Q: The target is bacterial S-ribosylhomocysteine lyase: MEKIASFQVNHKKLNRGIYVSRFDEINGNYITTFDVRMKLPNREPVINIAELHTIEHLGATFLRNHPTKKDDIIYFGPMGCRTGFYLILKGKLESKDIVELMKEMFNFIK

The starting nanobody, numbered sequentially along its chain, is: QVQLVESGGRLVQTGGSLRLSCAASGDTFSIHLMGWFRQAPGKEREFVAAIRWSDGSTYYADSVAGRFTISRDNAKNTVALQMNSLKPEDTAIYYCAAALELREGGLKFYWGQGTQVTVSS

The predicted pose of the binder on its target:
Amino acid sequence: MEKIASFQVNHKKLNRGIYVSRFDEINGNYITTFDVRMKLPNREPVINIAELHTIEHLGATFLRNHPTKKDDIIYFGPMGCRTGFYLILKGKLESKDIVELMKEMFNFIK
Amino acid sequence: QVQLVESGGRLVQTGGSLRLSCAASGDTFSIHLMGWFRQAPGKEREFVAAIRWSDGSTYYADSVAGRFTISRDNAKNTVALQMNSLKPEDTAIYYCAAALELREGGLKFYWGQGTQVTVSS
């Protein structure tokens, strides 16, 4: 089946960033899953557990209370590898559609 | 392969209560989220409630907050939705949904087949 979008783009220089990892379609409803990568896998130390939990909790709180996006947010949570987070939204979206949302979220967490 | 199986949908009177249940079976390596969506005829599927698996945090749509309660049983990979003070507007097919991380990495979203809830006037 189709590879994840971040892997299909230029993987030779994989950087931190926002990548579509899956599109899912159910009964005419689209779900887009993003990888929000903060650490390079196998090249950097992973996010420590305390930071991971803080980002998870505050990030989810911010997203669920977002004035315009809250009804579209399905999930935000850490990757098992601790190099980033998954974000799931309703709709058929691209990475550029959530760049500002992610900037807002990380500013909130600070 | 993962399957979500809902149960508990039926006809109830306005003001009544109903409890839905959903179990995840199969290769459930790492559950991140389980919850409920609903779809009334001619409407888009809408979020109802979810529980974050890591810490048990719960989230509710404004339309059901205070009336519905989501709970889980981690050991059985199940969630339940207790629905109180039911209104005709709650009539819909209720779908269990889950986000699971695969052993090879990546998060996959799964839907159940749905269970019908009908609230009569």
């Amino acid at each position: 089946m189709e590879k994840i979008a971040s892997f299909q783009v230029n993987h030779k220089k994989l950087n931190r960033g926002i990548y579509v990892s899956r599109f899912d379609e159910i009964n005419g409803n689209y779900i887009t899953t993003f990888d929000v990568r903060m650490k390079l896998p196998n090249r950097e130390p992973v996010i420590n557990i305390a930071e991971l939990h803080t980002i998870e909790h505050l990030g989810a709180t911010f997203l669920r209370n977002h004035p315009t996006k809250k009804d579209d947010i399905i999930y935000f949570g850490p990757m098992g590898c601790r190099t980033g987070f998954y974000l799931i939204l309703k709709g058929k979206l691209e990475s550029k559609d959530i760049v500002e949302l992610m900037k807002e979220m990380f500013n909130f967490i600070k | 392969q993962v399957q979500l199986v809902e149960s508990g949908g039926r006809l109830v009177q306005t003001g009544g209560s109903l409890r839905l249940s959903c179990a995840a079976s199969g290769d459930t390596f790492s559950i991140h989220l389980m919850g409920w969506f609903r779809q009334a005829p001619g409407k888009e599927r809408e979020f109802v409630a979810a529980i974050r698996w890591s810490d048990g945090s719960t989230y509710y749509a404004d339309s059901v907050a205070g009336r519905f309660t989501i709970s889980r049983d981690n050991a059985k990979n199940t969630v339940a939705l207790q629905m109180n003070s039911l209104k005709p507007e709650d009539t819909a097919i209720y779908y269990c949904a889950a986000a699971l991380e695969l052993r090879e990495g990546g998060l996959k979203f799964y839907w159940g087949q749905g269970t019908q809830v009908t609230v009569s006037s």

A: All structures and outcomes here come from computational prediction, not measurement.

Q: What does L107G in CDR3 do?

A: It ranks far lower than the starting design. Leu107 nestles against the target's Tyr75, Tyr86 and Ile88, and with glycine there the complex cannot be placed reliably. The leucine probably anchors the loop on this hydrophobic strand surface.

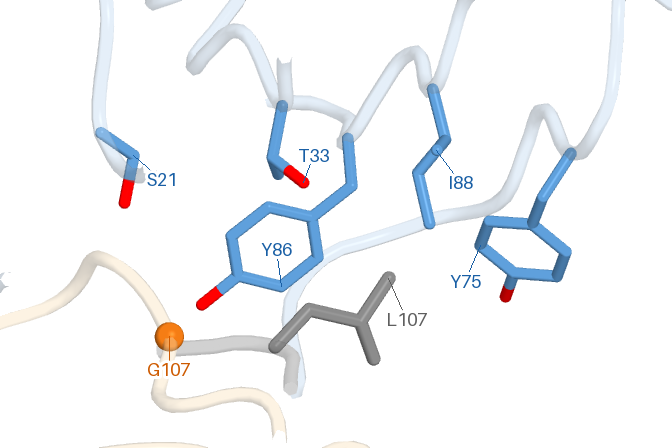
L107G near the target's Tyr75, Tyr86 and Ile88, with the old side chain gray, the new one orange and target residues blue. The close-ups each come from a single predicted structure, whose polar contacts are dashed; the text goes by what most predictions agree on, which may be fewer bonds.

Q: What about L33R in CDR1?

A: The design ranks much lower. Leu33 rests on the target's Tyr75, whereas the arginine variant has no dependable binding arrangement. A long, charged side chain likely suits this nonpolar contact poorly.

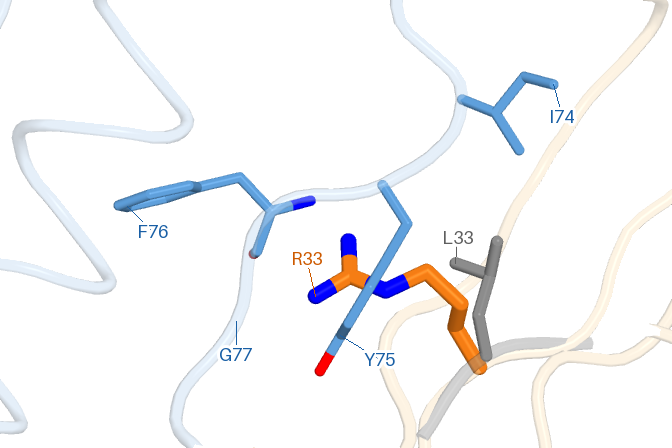
L33R, overlaid on the earlier pose, near the target's Ile74 and Tyr75.

Q: How does R52G in CDR2 fare?

A: It ranks higher and becomes the baseline. Arg52 forms a salt bridge with the target's Glu56 and a hydrogen bond to the backbone of its Phe76; glycine only grazes its Tyr75. But the nanobody shifts. Its His32 now bonds to Tyr75 through the backbone instead of the side chain and also bonds to the target's Pro78 backbone, while its framework Phe37 meets the target's Ile31. Removing the bulky arginine may allow a better overall fit.

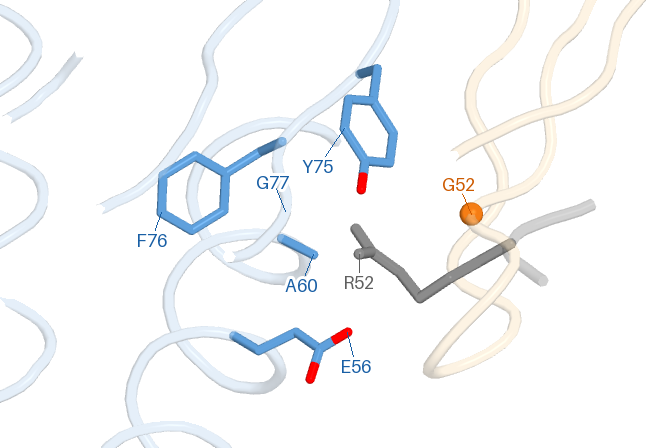
R52G near the target's Glu56, Tyr75 and Phe76.

Q: And S57K, also in CDR2?

A: That ranks lower than the new baseline. Ser57 only brushes the target's Ala60 and Arg64. Lysine hydrogen-bonds to the target's His57 but brings positive charge near Arg64, and repulsion may outweigh the gain. The binder's Ser54 also loses its bond to the target's Glu56.

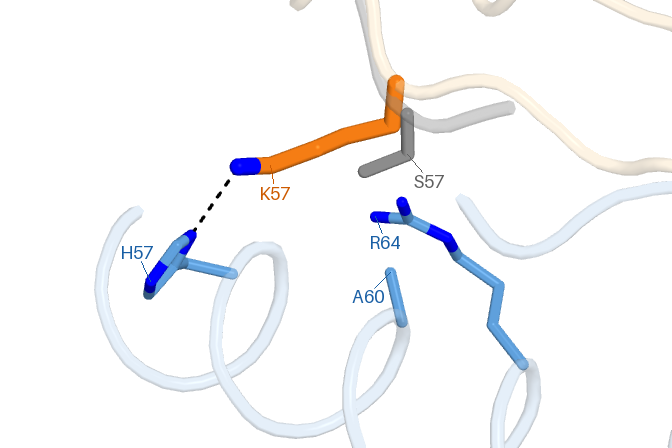
S57K near the target's His57, Ala60 and Arg64.

Q: What happens with S54N and D55H together in CDR2?

A: The pair ranks lower. Asn54 loses the serine's hydrogen bond to the target's Glu56. His55 removes the aspartate's like-charge pairing with Glu56, bonds to it through the backbone and contacts the target's His57. That looks helpful, but neither mutation's effect can be separated out.

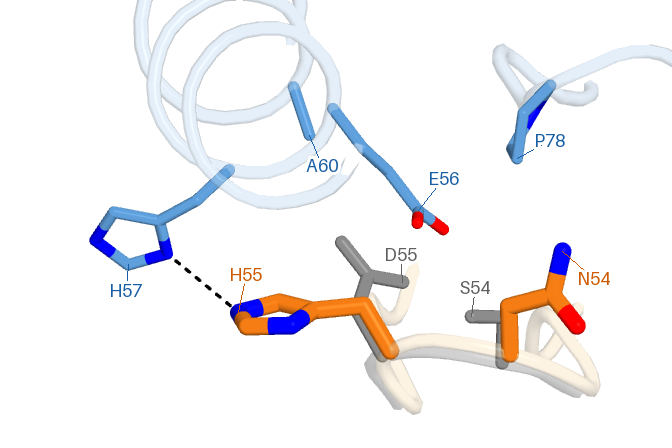
S54N and D55H near the target's Glu56, His57 and Pro78.

Q: Where does H32F in CDR1 land?

A: It ranks far below the baseline. Phenylalanine keeps the histidine's contact with the target's Tyr75 and Tyr86, but the hydrogen bonds to Tyr75 and the Pro78 backbone disappear. The binder's Leu107 also leaves Tyr75. This position seems to need a ring that can hydrogen-bond.

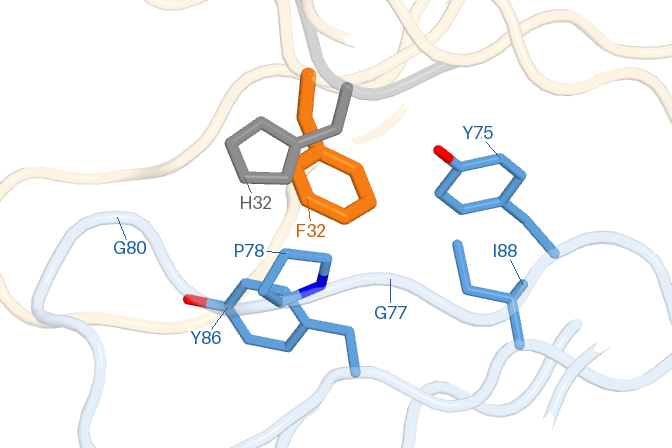
H32F near the target's Tyr75, Pro78 and Tyr86.

Q: What is the result of E101V in CDR3?

A: The variant ranks much lower. Glu101 hydrogen-bonds to the target's Tyr86 and Gly80 backbone. Valine's short, nonpolar side chain can do neither, which may be why the prediction finds no trustworthy placement.

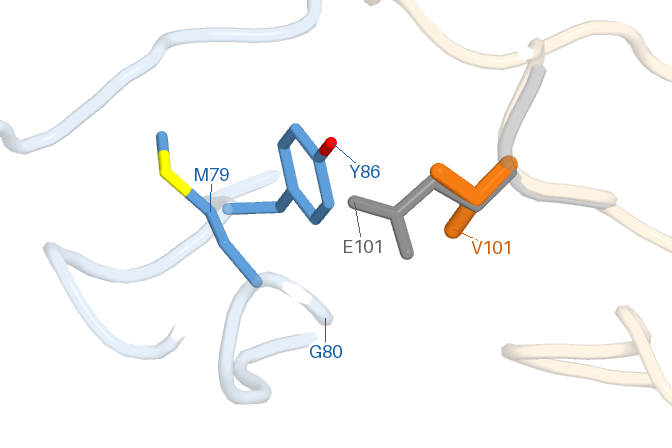
E101V, overlaid on the earlier pose, near the target's Gly80 and Tyr86.

Q: How about F109M in CDR3?

A: It ranks far lower. Phe109 lies against the target's Ile88, while methionine contacts the target's Asp24 instead. A flexible chain probably covers the hydrophobic strand less well than a flat ring.

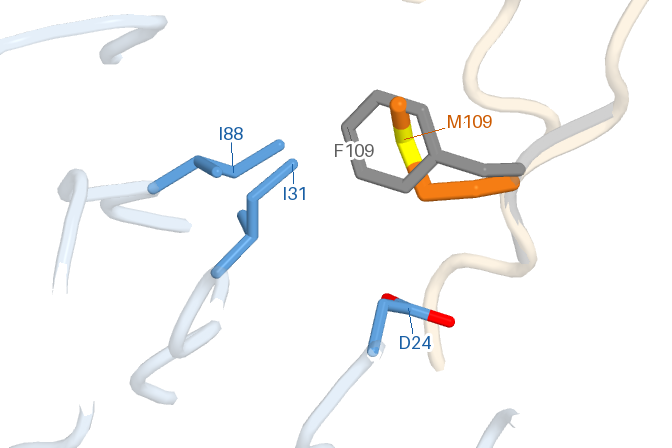
F109M near the target's Asp24, Ile31 and Ile88.

Q: Suppose L33F is combined with G105N in CDR3?

A: The combination ranks lower. Phe33 extends the leucine's contact from the target's Tyr75 to Ile74 and Ile88. Asn105 makes a backbone hydrogen bond to the target's Tyr86, which glycine only skims. These added contacts do not explain the decline.

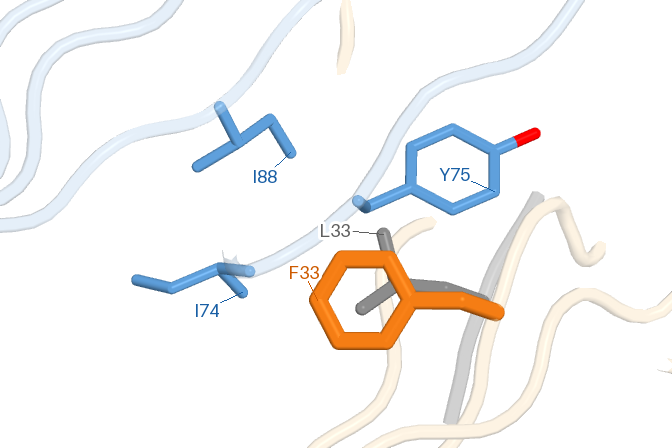
L33F near the target's Ile74, Tyr75 and Ile88.

Q: What do G106D and F109W do in CDR3?

A: Together they rank higher, and both join R52G in the baseline. Asp106 trades glycine's backbone bond to the target's Tyr86 for a salt bridge with its Arg22. Trp109 keeps the contact with the target's Ile88 and spreads onto Asp24 and Ile74. The binder's Glu104 also gains a salt bridge with the target's Arg37 and contact with its Cys81. Charge pairing and a broader ring could both help, but neither mutation is tested alone.

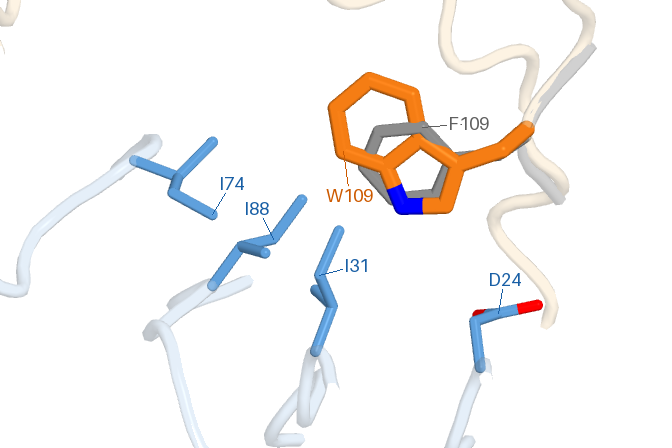
F109W near the target's Asp24, Ile74 and Ile88.

Q: How does L33F fare with T58E in CDR2?

A: This pair ranks far lower than the updated baseline. Phe33 again reaches the target's Ile74, Tyr75 and Ile88, while Glu58, like threonine, hardly meets its Arg64. The binder's Trp109 loses Ile74, and its Glu104 and Lys108 lose close contact with the target's Arg37 and Arg22, respectively. Phenylalanine may crowd CDR3, though the glutamate could contribute.

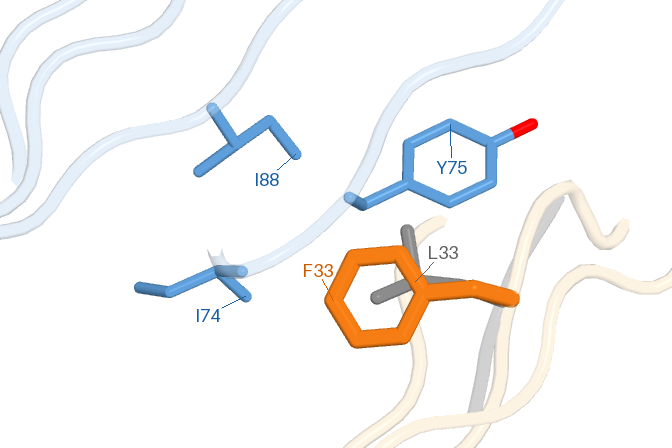
L33F beside the target's Ile74, Tyr75 and Ile88.

Q: And L33G with S57N?

A: They rank much lower. In the baseline, Leu33 contacts the target's Tyr75 and Ser57 now hydrogen-bonds to its Arg64. The variant's position is too uncertain to read contacts from. Losing the leucine is a plausible cause, but the effects are entangled.

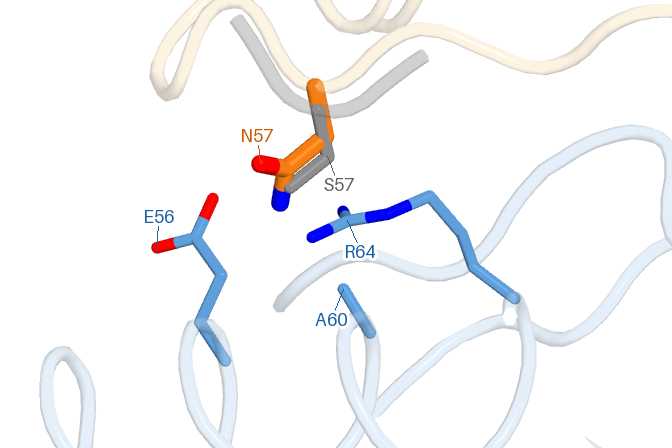
S57N near the target's Glu56, Ala60 and Arg64.

Q: What does S57Y do alone?

A: It ranks about level, so the baseline stays. Tyrosine gives up the bond to the target's Arg64, but lies along the helix at Glu56, His57 and Ala60 and hydrogen-bonds to His57. The binder's Thr58 gains a backbone bond to Arg64, while its Ser54 loses the bond to Glu56. Gains and losses appear to cancel.

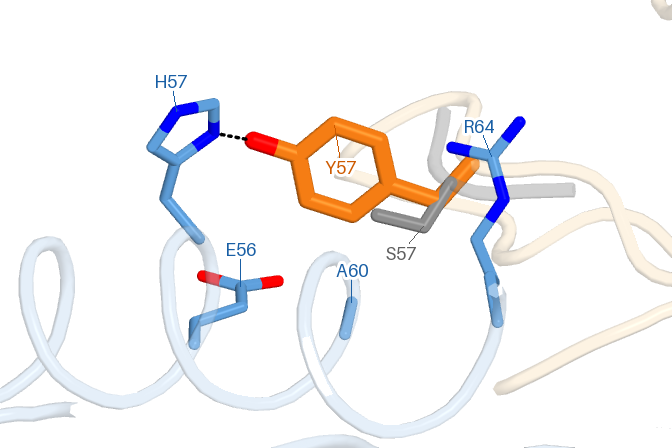
S57Y near the target's Glu56, His57, Ala60 and Arg64.

Q: What about L33F with Y59N in CDR2?

A: The result ranks far lower. Tyr59 spans the target's Arg64, Ile73, Ile74 and Tyr75 and bonds to the Phe76 backbone; asparagine keeps only faint contact. Phe33 spreads as before, and the binder's Glu104 and Lys108 again lose close contacts. Losing the tyrosine probably hurts, but every L33F pairing ranks lower, so either mutation could be responsible.

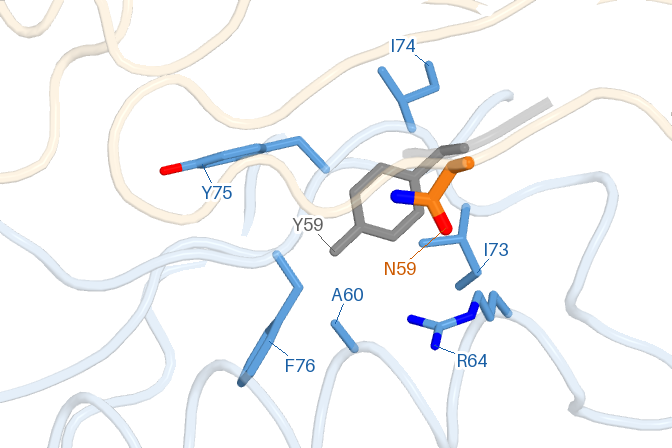
Y59N near the target's Arg64, Ile73, Ile74, Tyr75 and Phe76.

Q: How does A50F in CDR2 turn out?

A: It ranks much lower. Alanine scarcely reaches the target's Ile74, and phenylalanine presses against it. However, the binder's Trp109 loses Ile74, and its His32 loses the backbone bond to the target's Tyr75. The new ring seems to displace existing contacts.

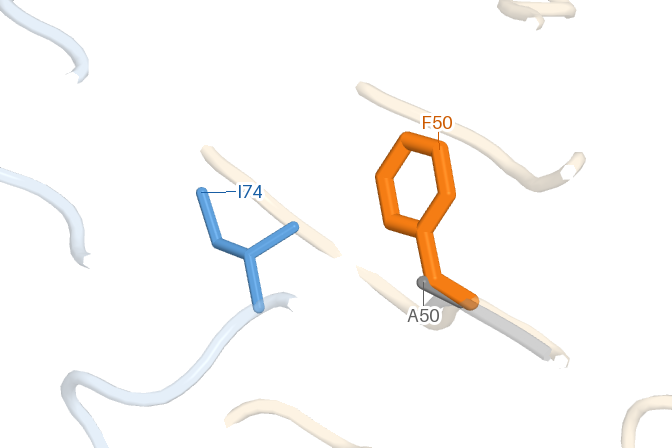
A50F near the target's Ile74.

Q: And A50F together with E101H?

A: That also ranks far lower. No reliable complex emerges. Histidine may be unable to reproduce glutamate's bonds to the target's Gly80 and Tyr86, but A50F alone already causes a large drop.

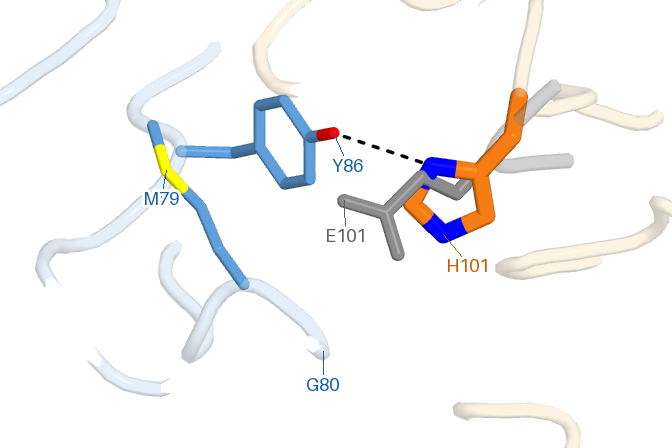
E101H near the target's Met79, Gly80 and Tyr86.

Q: What comes of L33E with E104D in CDR3?

A: The design ranks far below the baseline. Its placement is uncertain, so the new contacts are unknown. Glu33 would put charge where leucine meets the target's Tyr75, and the shorter Asp104 might struggle to reach its Arg37. Either could matter.

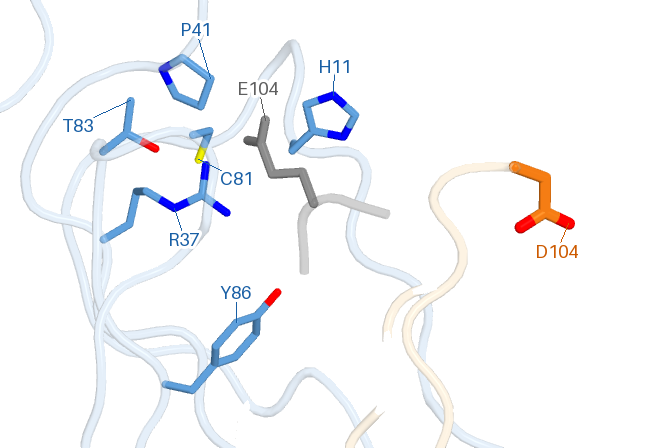
E104D, overlaid on the earlier pose, near the target's Arg37 and Cys81.

Q: How do S54W and L107S fare?

A: They rank much lower. The prediction cannot settle on a credible arrangement. Tryptophan replaces the small serine bonded to the target's Glu56, and Ser107 removes the leucine's hydrophobic bulk from its Tyr75, Tyr86 and Ile88. The latter echoes L107G, though tryptophan may add to the damage.

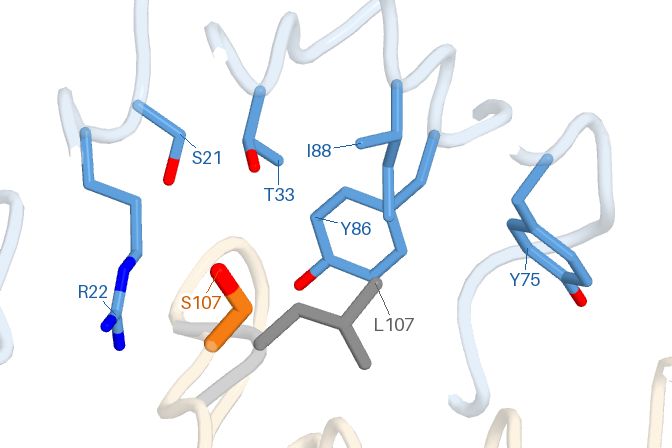
L107S near the target's Tyr75, Tyr86 and Ile88.

Q: Which design is best overall?

A: The baseline carrying R52G, G106D and F109W ranks higher than the start, with a confidently predicted interface: QVQLVESGGRLVQTGGSLRLSCAASGDTFSIHLMGWFRQAPGKEREFVAAIGWSDGSTYYADSVAGRFTISRDNAKNTVALQMNSLKPEDTAIYYCAAALELREGDLKWYWGQGTQVTVSS

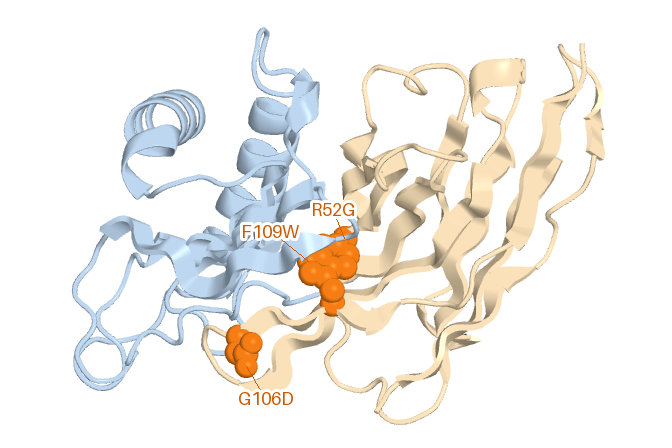
The final complex, with the target pale blue, the binder pale orange and side chains that differ from the start as orange spheres.

Q: What does this target want from a binder?

A: The predictions favor covering the target's Ile74, Tyr75, Tyr86 and Ile88 with well-fitted hydrophobic side chains: the binder's Leu33, Leu107 and a large aromatic at 109, with Tyr59 alongside. They favor hydrogen-bonding groups next to this patch, with the binder's His32 reaching the target's Pro78 backbone and its Glu101 reaching Gly80 and Tyr86. In the best design, the binder's acidic Glu104 and Asp106 also pair with the target's Arg37 and Arg22, although their separate value is untested.

In CDR2, the predictions prefer alanine at 50 and glycine at 52, and accept serine or tyrosine at 57. They argue against lysine near the target's Arg64, shrinking the binder's Leu107, making its positions 32 or 101 nonpolar, and replacing its Leu33 with anything tried here. Above all, they disfavor added bulk that gains a local contact while displacing others.